The target is a cystatin domain-containing protein from Cucumis. Its site is a face of β-strands, bordered by a helix and loops that include the C-terminal tail.

Target sequence: MSSHVTLGAYGPCENSDGEHAKEVAQWAVTEYNIKHRHERPYLYLLSVLKCESQVVAGTNWRLGLKCKDENNIEVNCEAVVWEKRWENFRELTSFIVFYPSSG

Starting nanobody: EVQLVESGGGLVQPGGSLTLSCAASGFTISDHVMAWYRQAPGKKRELVAGIGSSGLTTYMDSVKGRFTISRDNAKNSVYLQMNSLRAEDTAVYYCATKIKIFITVLRDSFDLWGQGTLVTVSS

In silico complex, binder last:
């Protein structure tokens, strides 16, 4: 029972999206690093743990990620990316890092 | 006003179980990452468990297999089931989420915190 997609709801990514989803994930991590250059918690993508997509005007990608920081501490993250492929458009709409310590 | 309110803490013997609850108000948790942190006296506040809007979970190593985070979006609540409790689990437990969008500089992902609920594991 992997087909939970309804029009306008999040569901599992399709198998044919696998390589593209990895590309979107890498883009999301890169965009996060750029947006937070003052904090400088550089993240390095290790793997995509979960992939969901939602049909909108384009696609919303909801990605569970395993990353590591510049001190080799592994962290899980969740990213949401809005993509309109026909416009070569992407926007990082959410990126959350589950840091082991909060301050 | 947005807030998170934890409940369910208390005194329990080693090996016992507790369920912590976190009720959100003023916003809907459906698209939010939710997390439980804890802080013991003299220690840094540490992540216990997190759950993404996708359902992706993460746990600190010492609680894996013993604790389970879950969300119930219909009840606008997040739970932490704690089993096989140990003395070192004694701490104030906090529910947290991120409400504000990133603007320029953020050191932590989470910017909304509950008041905490005390869990004491003592024989």
């Amino acid at each position: 029972m992997s087909s939970h997609v309804t029009l306008g709801a999040y569901g599992p990514c399709e198998n044919s999206d696998g390589e593209h989803a990895k590309e979107v994930a890498q883009w999301a991590v890169t965009e996060y690093n750029i947006k937070h250059r003052h904090e400088r918690p550089y993240l390095y993508l290790l793997s995509v743990l979960k992939c969901e997509s939602q049909v909108v005007a384009g696609t919303n990608w909801r990605l569970g990620l395993k990353c590591k920081d510049e001190n080799n501490i592994e962290v899980n993250c969740e990213a949401v990316v809005w993509e309109k492929r026909w416009e070569n458009f992407r926007e990082l709409t959410s990126f959350i890092v589950f840091y082991p310590s909060s301050g | 006003e947005v807030q998170l309110v934890e409940s369910g803490g208390g005194l329990v013997q080693p090996g016992g179980s507790l369920t912590l609850s976190c009720a959100a108000s003023g916003f809907t948790i459906s698209d939010h990452v939710m997390a439980w942190y804890r802080q013991a006296p003299g220690k840094k506040r540490e992540l216990v468990a997190g759950i993404g809007s996708s359902g992706l979970t993460t746990y600190m190593d010492s609680v894996k297999g013993r604790f389970t985070i879950s969300r119930d979006n219909a009840k606008n609540s997040v739970y932490l089931q704690m089993n096989s409790l140990r003395a070192e689990d004694t701490a104030v437990y906090y529910c947290a989420t991120k409400i504000k969008i990133f603007i320029t500089v953020l050191r932590d992902s989470f910017d909304l915190w509950g008041q905490g609920t005390l869990v004491t594991v003592s024989s």

Numbering runs sequentially along each chain, with no antibody scheme. All structures and outcomes here are computed, not measured: each complex is predicted, then judged at its interface. Every swap is made in the binder, and each design is compared with the baseline, the best design so far.

Design 1. In CDR2, Gly52 only grazes target Glu78 and Phe98, while Phe102 in CDR3 has no stable contact. What do G52L and F102G do?

Result: The design is predicted to bind far more tightly and becomes the baseline. Leu52 rests against target Asn76, Cys77, Glu78 and Phe98. The Gly102 backbone hydrogen-bonds to target Ser94 and Phe95, and binder Thr104 also pairs with the Phe95 backbone. Leucine may fill a gap while glycine lets CDR3 settle along the strand, but their contributions cannot be separated.

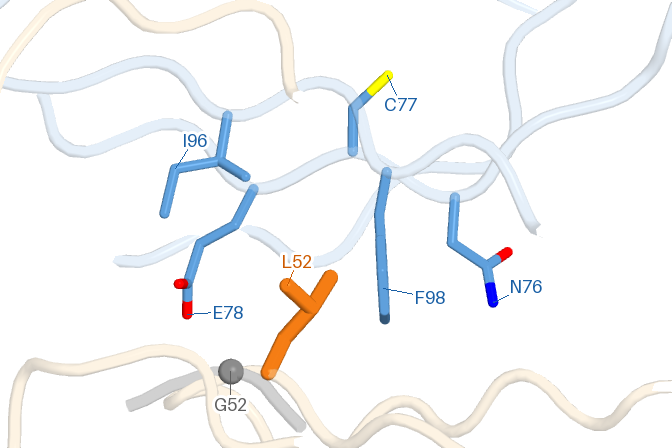
G52L, with the old residue gray, the new one orange, and target Asn76, Cys77, Glu78, Ile96 and Phe98 blue. Each close-up shows one of several predicted models, with close polar atoms joined by dashes; the text goes by what most predictions agree on, which may be fewer bonds.

Design 2. Thr104 in CDR3 makes backbone hydrogen bonds with target Phe95 and Val97. How does T104V fare?

Result: It is predicted to bind more tightly and is carried forward. Val104 keeps those bonds, and binder Arg107 gains a hydrogen bond to target Tyr99. Valine probably suits these nonpolar surroundings while retaining threonine's strand-favoring branched shape.

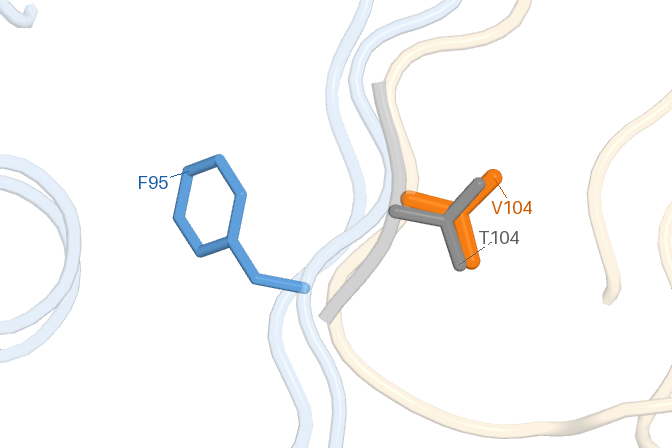
T104V beside target Phe95.

Design 3. The backbone of Ser30 in CDR1 bonds to target Arg62, and Ile103 in CDR3 touches target Tyr32, His36 and Phe95. What follows from S30Q with I103Y?

Result: Predicted binding is weaker, so the baseline stays. Gln30 hardly reaches Arg62. Tyr103 hydrogen-bonds to target Lys35 and Leu92, but binder Val104 loses its backbone bond to target Val97. The new contacts may not repay the disturbed strand pairing, though either swap could be responsible.

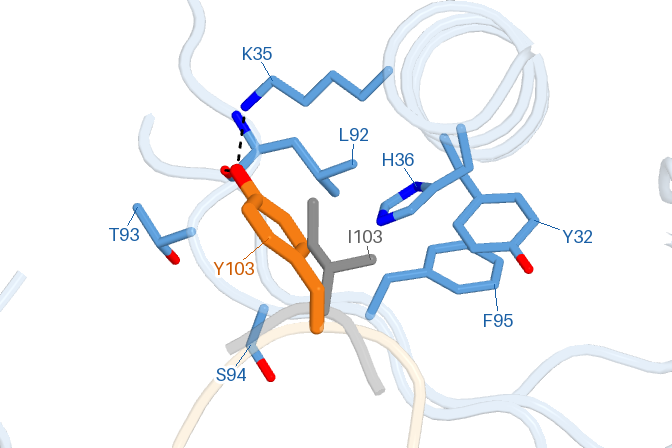
I103Y among target Tyr32, Lys35, His36, Leu92 and Phe95.

Design 4. Val33 in CDR1 lies against target Phe98. What happens with V33Y?

Result: This design is predicted to bind more weakly and is set aside. Tyr33 touches target Ile96 instead, and binder Arg107 loses its bond to target Tyr99. The ring may be too large for valine's place.

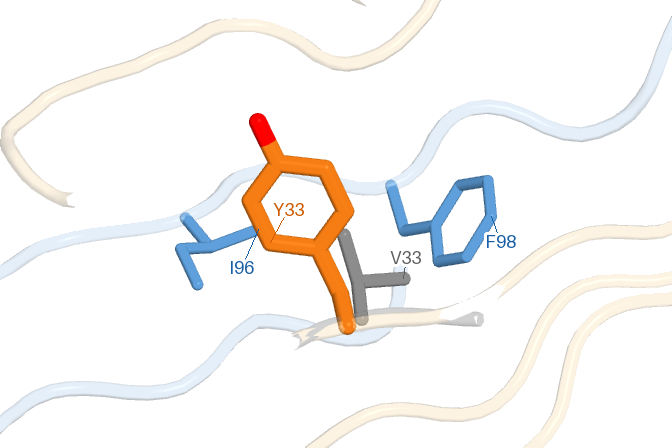
V33Y with target Ile96 and Phe98.

Design 5. In CDR2, Ser54 hydrogen-bonds to target Glu78, while Thr58 bonds to target Asn76 and touches Pro100. How do S54E and T58N compare?

Result: The pair is predicted to bind more weakly and is dropped. Asn58 still bonds to Asn76, but Glu54 puts a negative charge beside Glu78 where a hydroxyl had bonded. Repulsion is a plausible cause, although that swap is not tested alone.

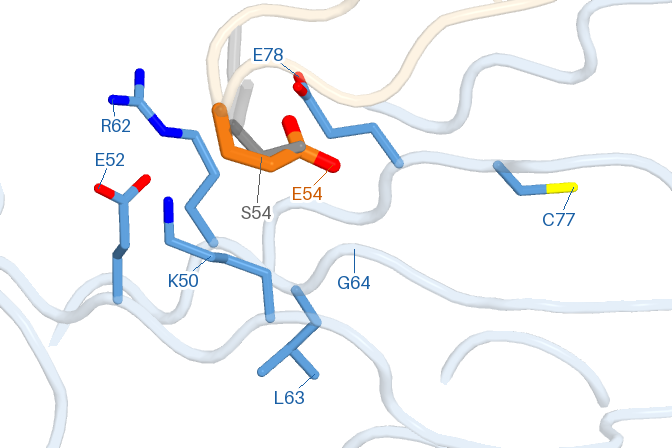
S54E near target Lys50, Glu52, Arg62 and Glu78.

Design 6. Phe110 in CDR3 lightly brushes target Phe98. What does F110S change?

Result: Binding is predicted to weaken, and Phe110 stays. Serine makes no lasting contact, and the hydrogen bonds from the binder's Ser54 side chain to target Glu78 and from binder Arg107 to target Tyr99 disappear. The ring may help position the binding loops.

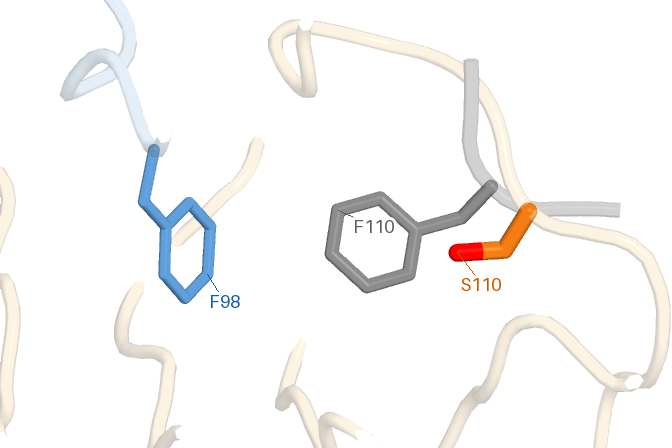
F110S next to target Phe98.

Design 7. In CDR2, Ser53 touches target Arg62 and bonds to Glu78, while Leu56 sits on target Leu49, Gly64 and Asn76. What comes of S53I with L56Y?

Result: The variant is predicted to bind far more weakly and is discarded. No reliable pose emerges, so crowding by the larger side chains is only a guess.

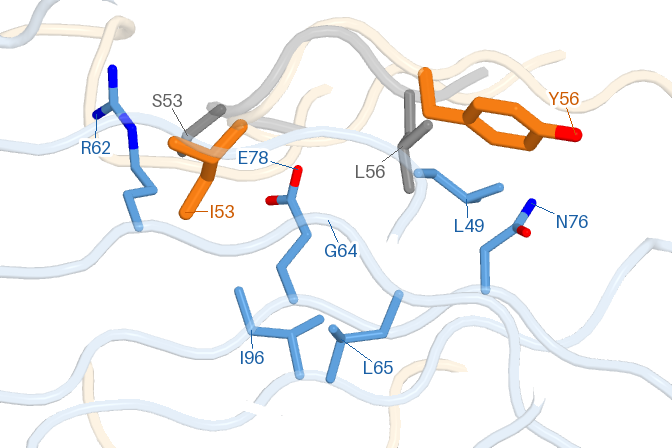
L56Y and S53I with target Leu49, Arg62, Gly64, Asn76 and Glu78.

Design 8. Ala35 in CDR1 just reaches target Phe98, and Arg107 in CDR3 touches and bonds to target Tyr99. What about A35E with R107K?

Result: Predicted binding is far weaker, leaving the baseline in place. The binder cannot be placed with confidence, so contacts offer no explanation. A charge near Phe98 might be costly, but neither swap is isolated.

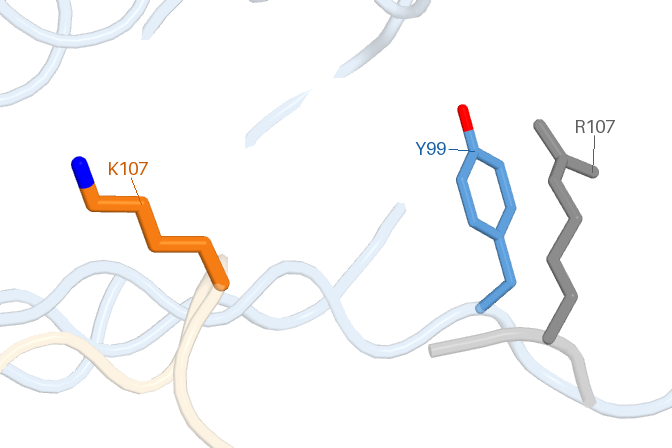
R107K near target Tyr99, with the variant laid onto the baseline's pose.

Design 9. Leu56 contacts target Leu49, Gly64 and Asn76. What does L56Y do alone?

Result: This design is predicted to bind far more weakly, with no trustworthy pose, and Leu56 stays. Tyrosine alone could therefore account for Design 7, leaving the effect of S53I unknown.

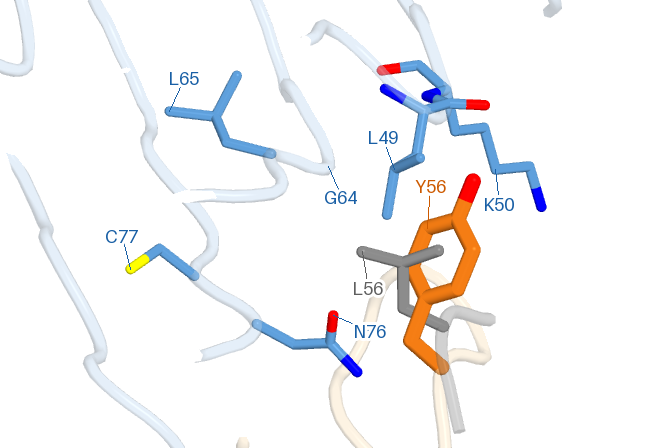
L56Y with target Leu49, Lys50, Gly64 and Asn76.

Design 10. Ser54 bonds to target Glu78, and Thr58 to target Asn76. How does S54T with T58S fare?

Result: It is predicted to bind about as tightly and is not kept. Thr54 preserves the Glu78 bonds and adds contact with target Lys50 and Arg62. Ser58 touches target Phe98 but loses the Asn76 bond. Gains and losses may cancel.

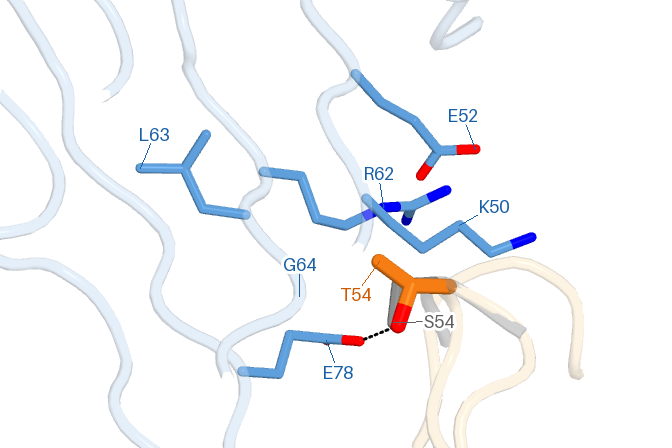
S54T among target Lys50, Arg62, Gly64 and Glu78.

Design 11. Ser54 bonds to target Glu78, and Arg107 to target Tyr99. What happens when S54T comes with R107E?

Result: This combination is predicted to bind more tightly and becomes the baseline. Thr54 holds Glu78 while nestling against target Lys50, Arg62 and Gly64. Glu107 lies on target Phe98 and Tyr99, without the former hydrogen bond. Threonine's methyl group may improve the fit, but neither swap is tested alone, so the credit belongs to the pair.

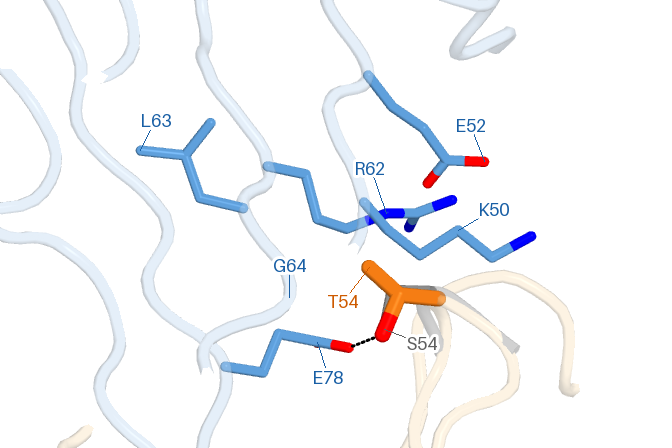
S54T facing target Lys50, Arg62, Gly64 and Glu78.

Design 12. Leu56 still rests on target Leu49, Gly64 and Asn76. What does L56Y do on this baseline?

Result: Again the design is predicted to bind far more weakly and is dropped. Tyr56 bonds to the Leu49 backbone and touches target Lys50, but leaves Gly64 and Asn76. The ring probably cannot fit where leucine does.

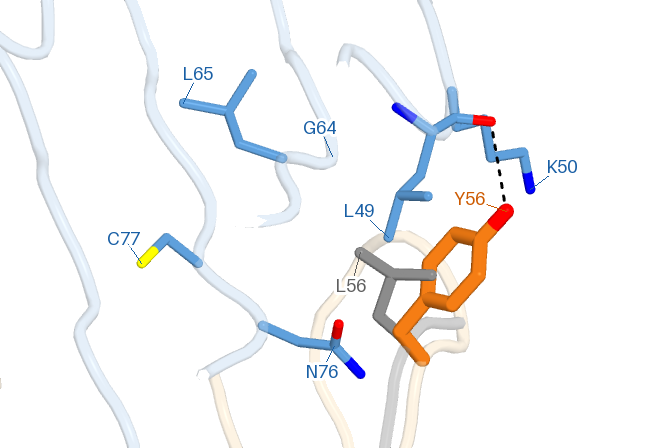
L56Y beside target Leu49, Lys50, Gly64 and Asn76.

Design 13. Val33 now touches target Ile96 and Phe98, while Ser109 in CDR3 has no consistent partner. What follows from V33P with S109E?

Result: Predicted binding is about the same, and the baseline stands. Glu109 forms a salt bridge with target Arg40, while Pro33 keeps Ile96 but loses Phe98. The effects may offset each other, or both may be small.

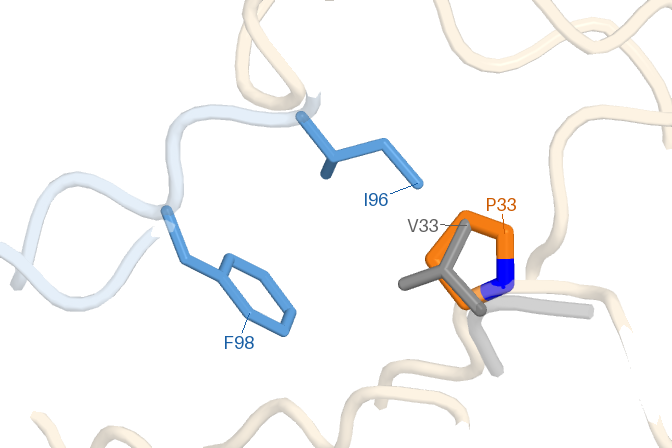
V33P with target Ile96 and Phe98.

Design 14. Leu106 in CDR3 leans on target Arg40. How does L106Y compare?

Result: It is predicted to bind about equally well, so Leu106 remains. Tyr106 meets target Tyr99 and Ser102 instead, apparently an even trade.

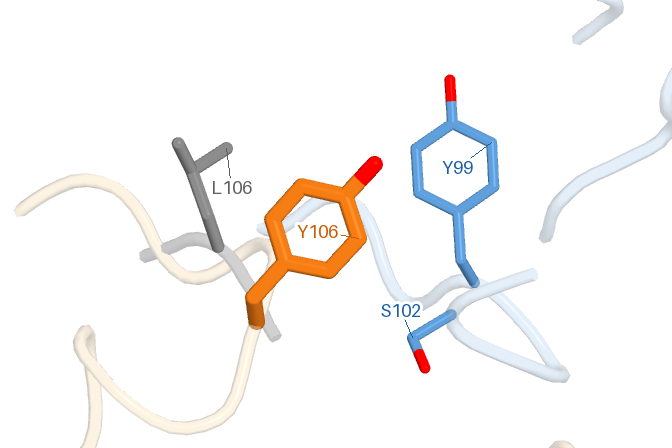
L106Y near target Tyr99 and Ser102, with the old binder laid onto the new pose.

Design 15. Leu52 contacts target Cys77, Glu78, Ile96 and Phe98. What does L52H do?

Result: The variant is predicted to bind more weakly and is set aside. His52 has the same neighbors, though binder Thr54 loses touch with target Gly64. A polar ring probably suits this largely hydrophobic patch less well.

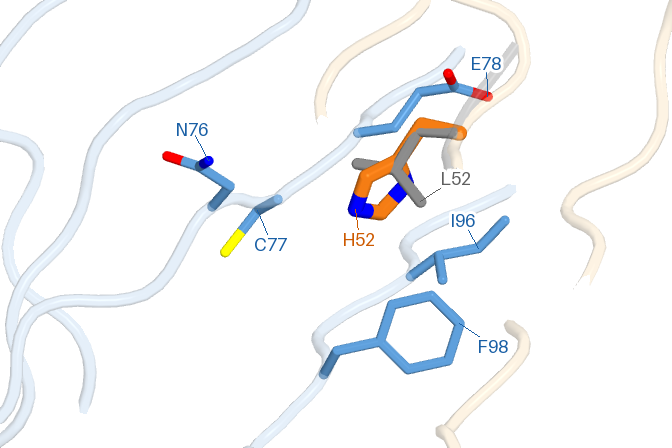
L52H among target Cys77, Glu78, Ile96 and Phe98.

Design 16. Ser53 touches target Arg62 and bonds through its backbone to Glu78, while Val104 now rests on target His36. What comes of S53A with V104W?

Result: Predicted binding is essentially unchanged, and neither swap is kept. Ala53 retains serine's contacts, and Trp104 pairs with the backbone of target Phe95 and Val97. Reliance on backbone bonds may explain the tolerance.

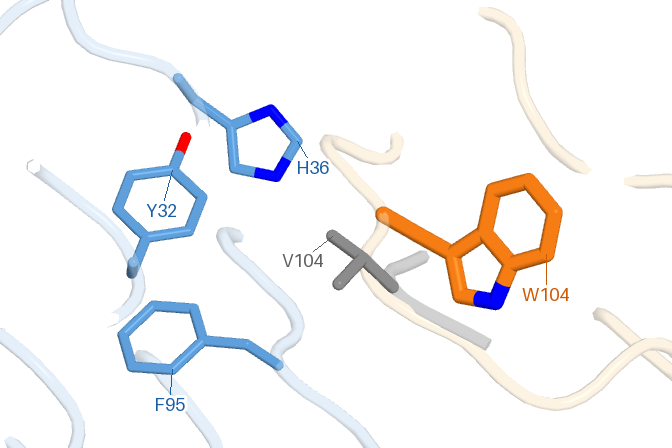
V104W with target Tyr32, His36 and Phe95.

The best overall is Design 11, which carries G52L, S54T, F102G, T104V and R107E and is predicted to bind far more tightly than the start.

Final sequence: EVQLVESGGGLVQPGGSLTLSCAASGFTISDHVMAWYRQAPGKKRELVAGILSTGLTTYMDSVKGRFTISRDNAKNSVYLQMNSLRAEDTAVYYCATKIKIGIVVLEDSFDLWGQGTLVTVSS

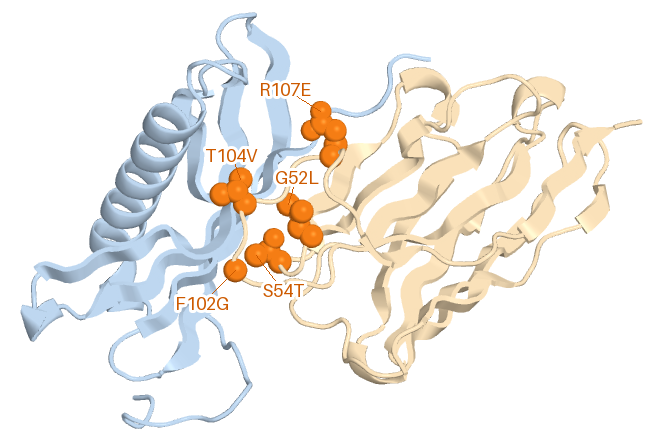
The final complex, with the target pale blue, the binder pale orange and side chains that differ from the start as orange spheres.

The predictions favor a binder whose CDR2 fits closely on the target's strands. That means leucine at 52 against target Ile96 and Phe98, a small hydroxyl side chain at 54 for target Glu78, and leucine at 56 over target Leu49, Gly64 and Asn76. Binder Val33 and Phe110 add hydrophobic cover around target Phe98.

They also favor a CDR3 that pairs backbone to backbone with target Phe95 and Val97, through binder Val105 in the final design. In that loop, valine is preferred to threonine at 104, while Gly102 and Glu107 are supported only as parts of paired swaps. Binder positions 53, 104 and 106 appear to allow some variety.

The predictions argue most strongly against tyrosine at 56, and also against tyrosine at 33, histidine at 52 and serine at 110. Glutamate at 35 or 54 looks risky, though that evidence comes from paired swaps.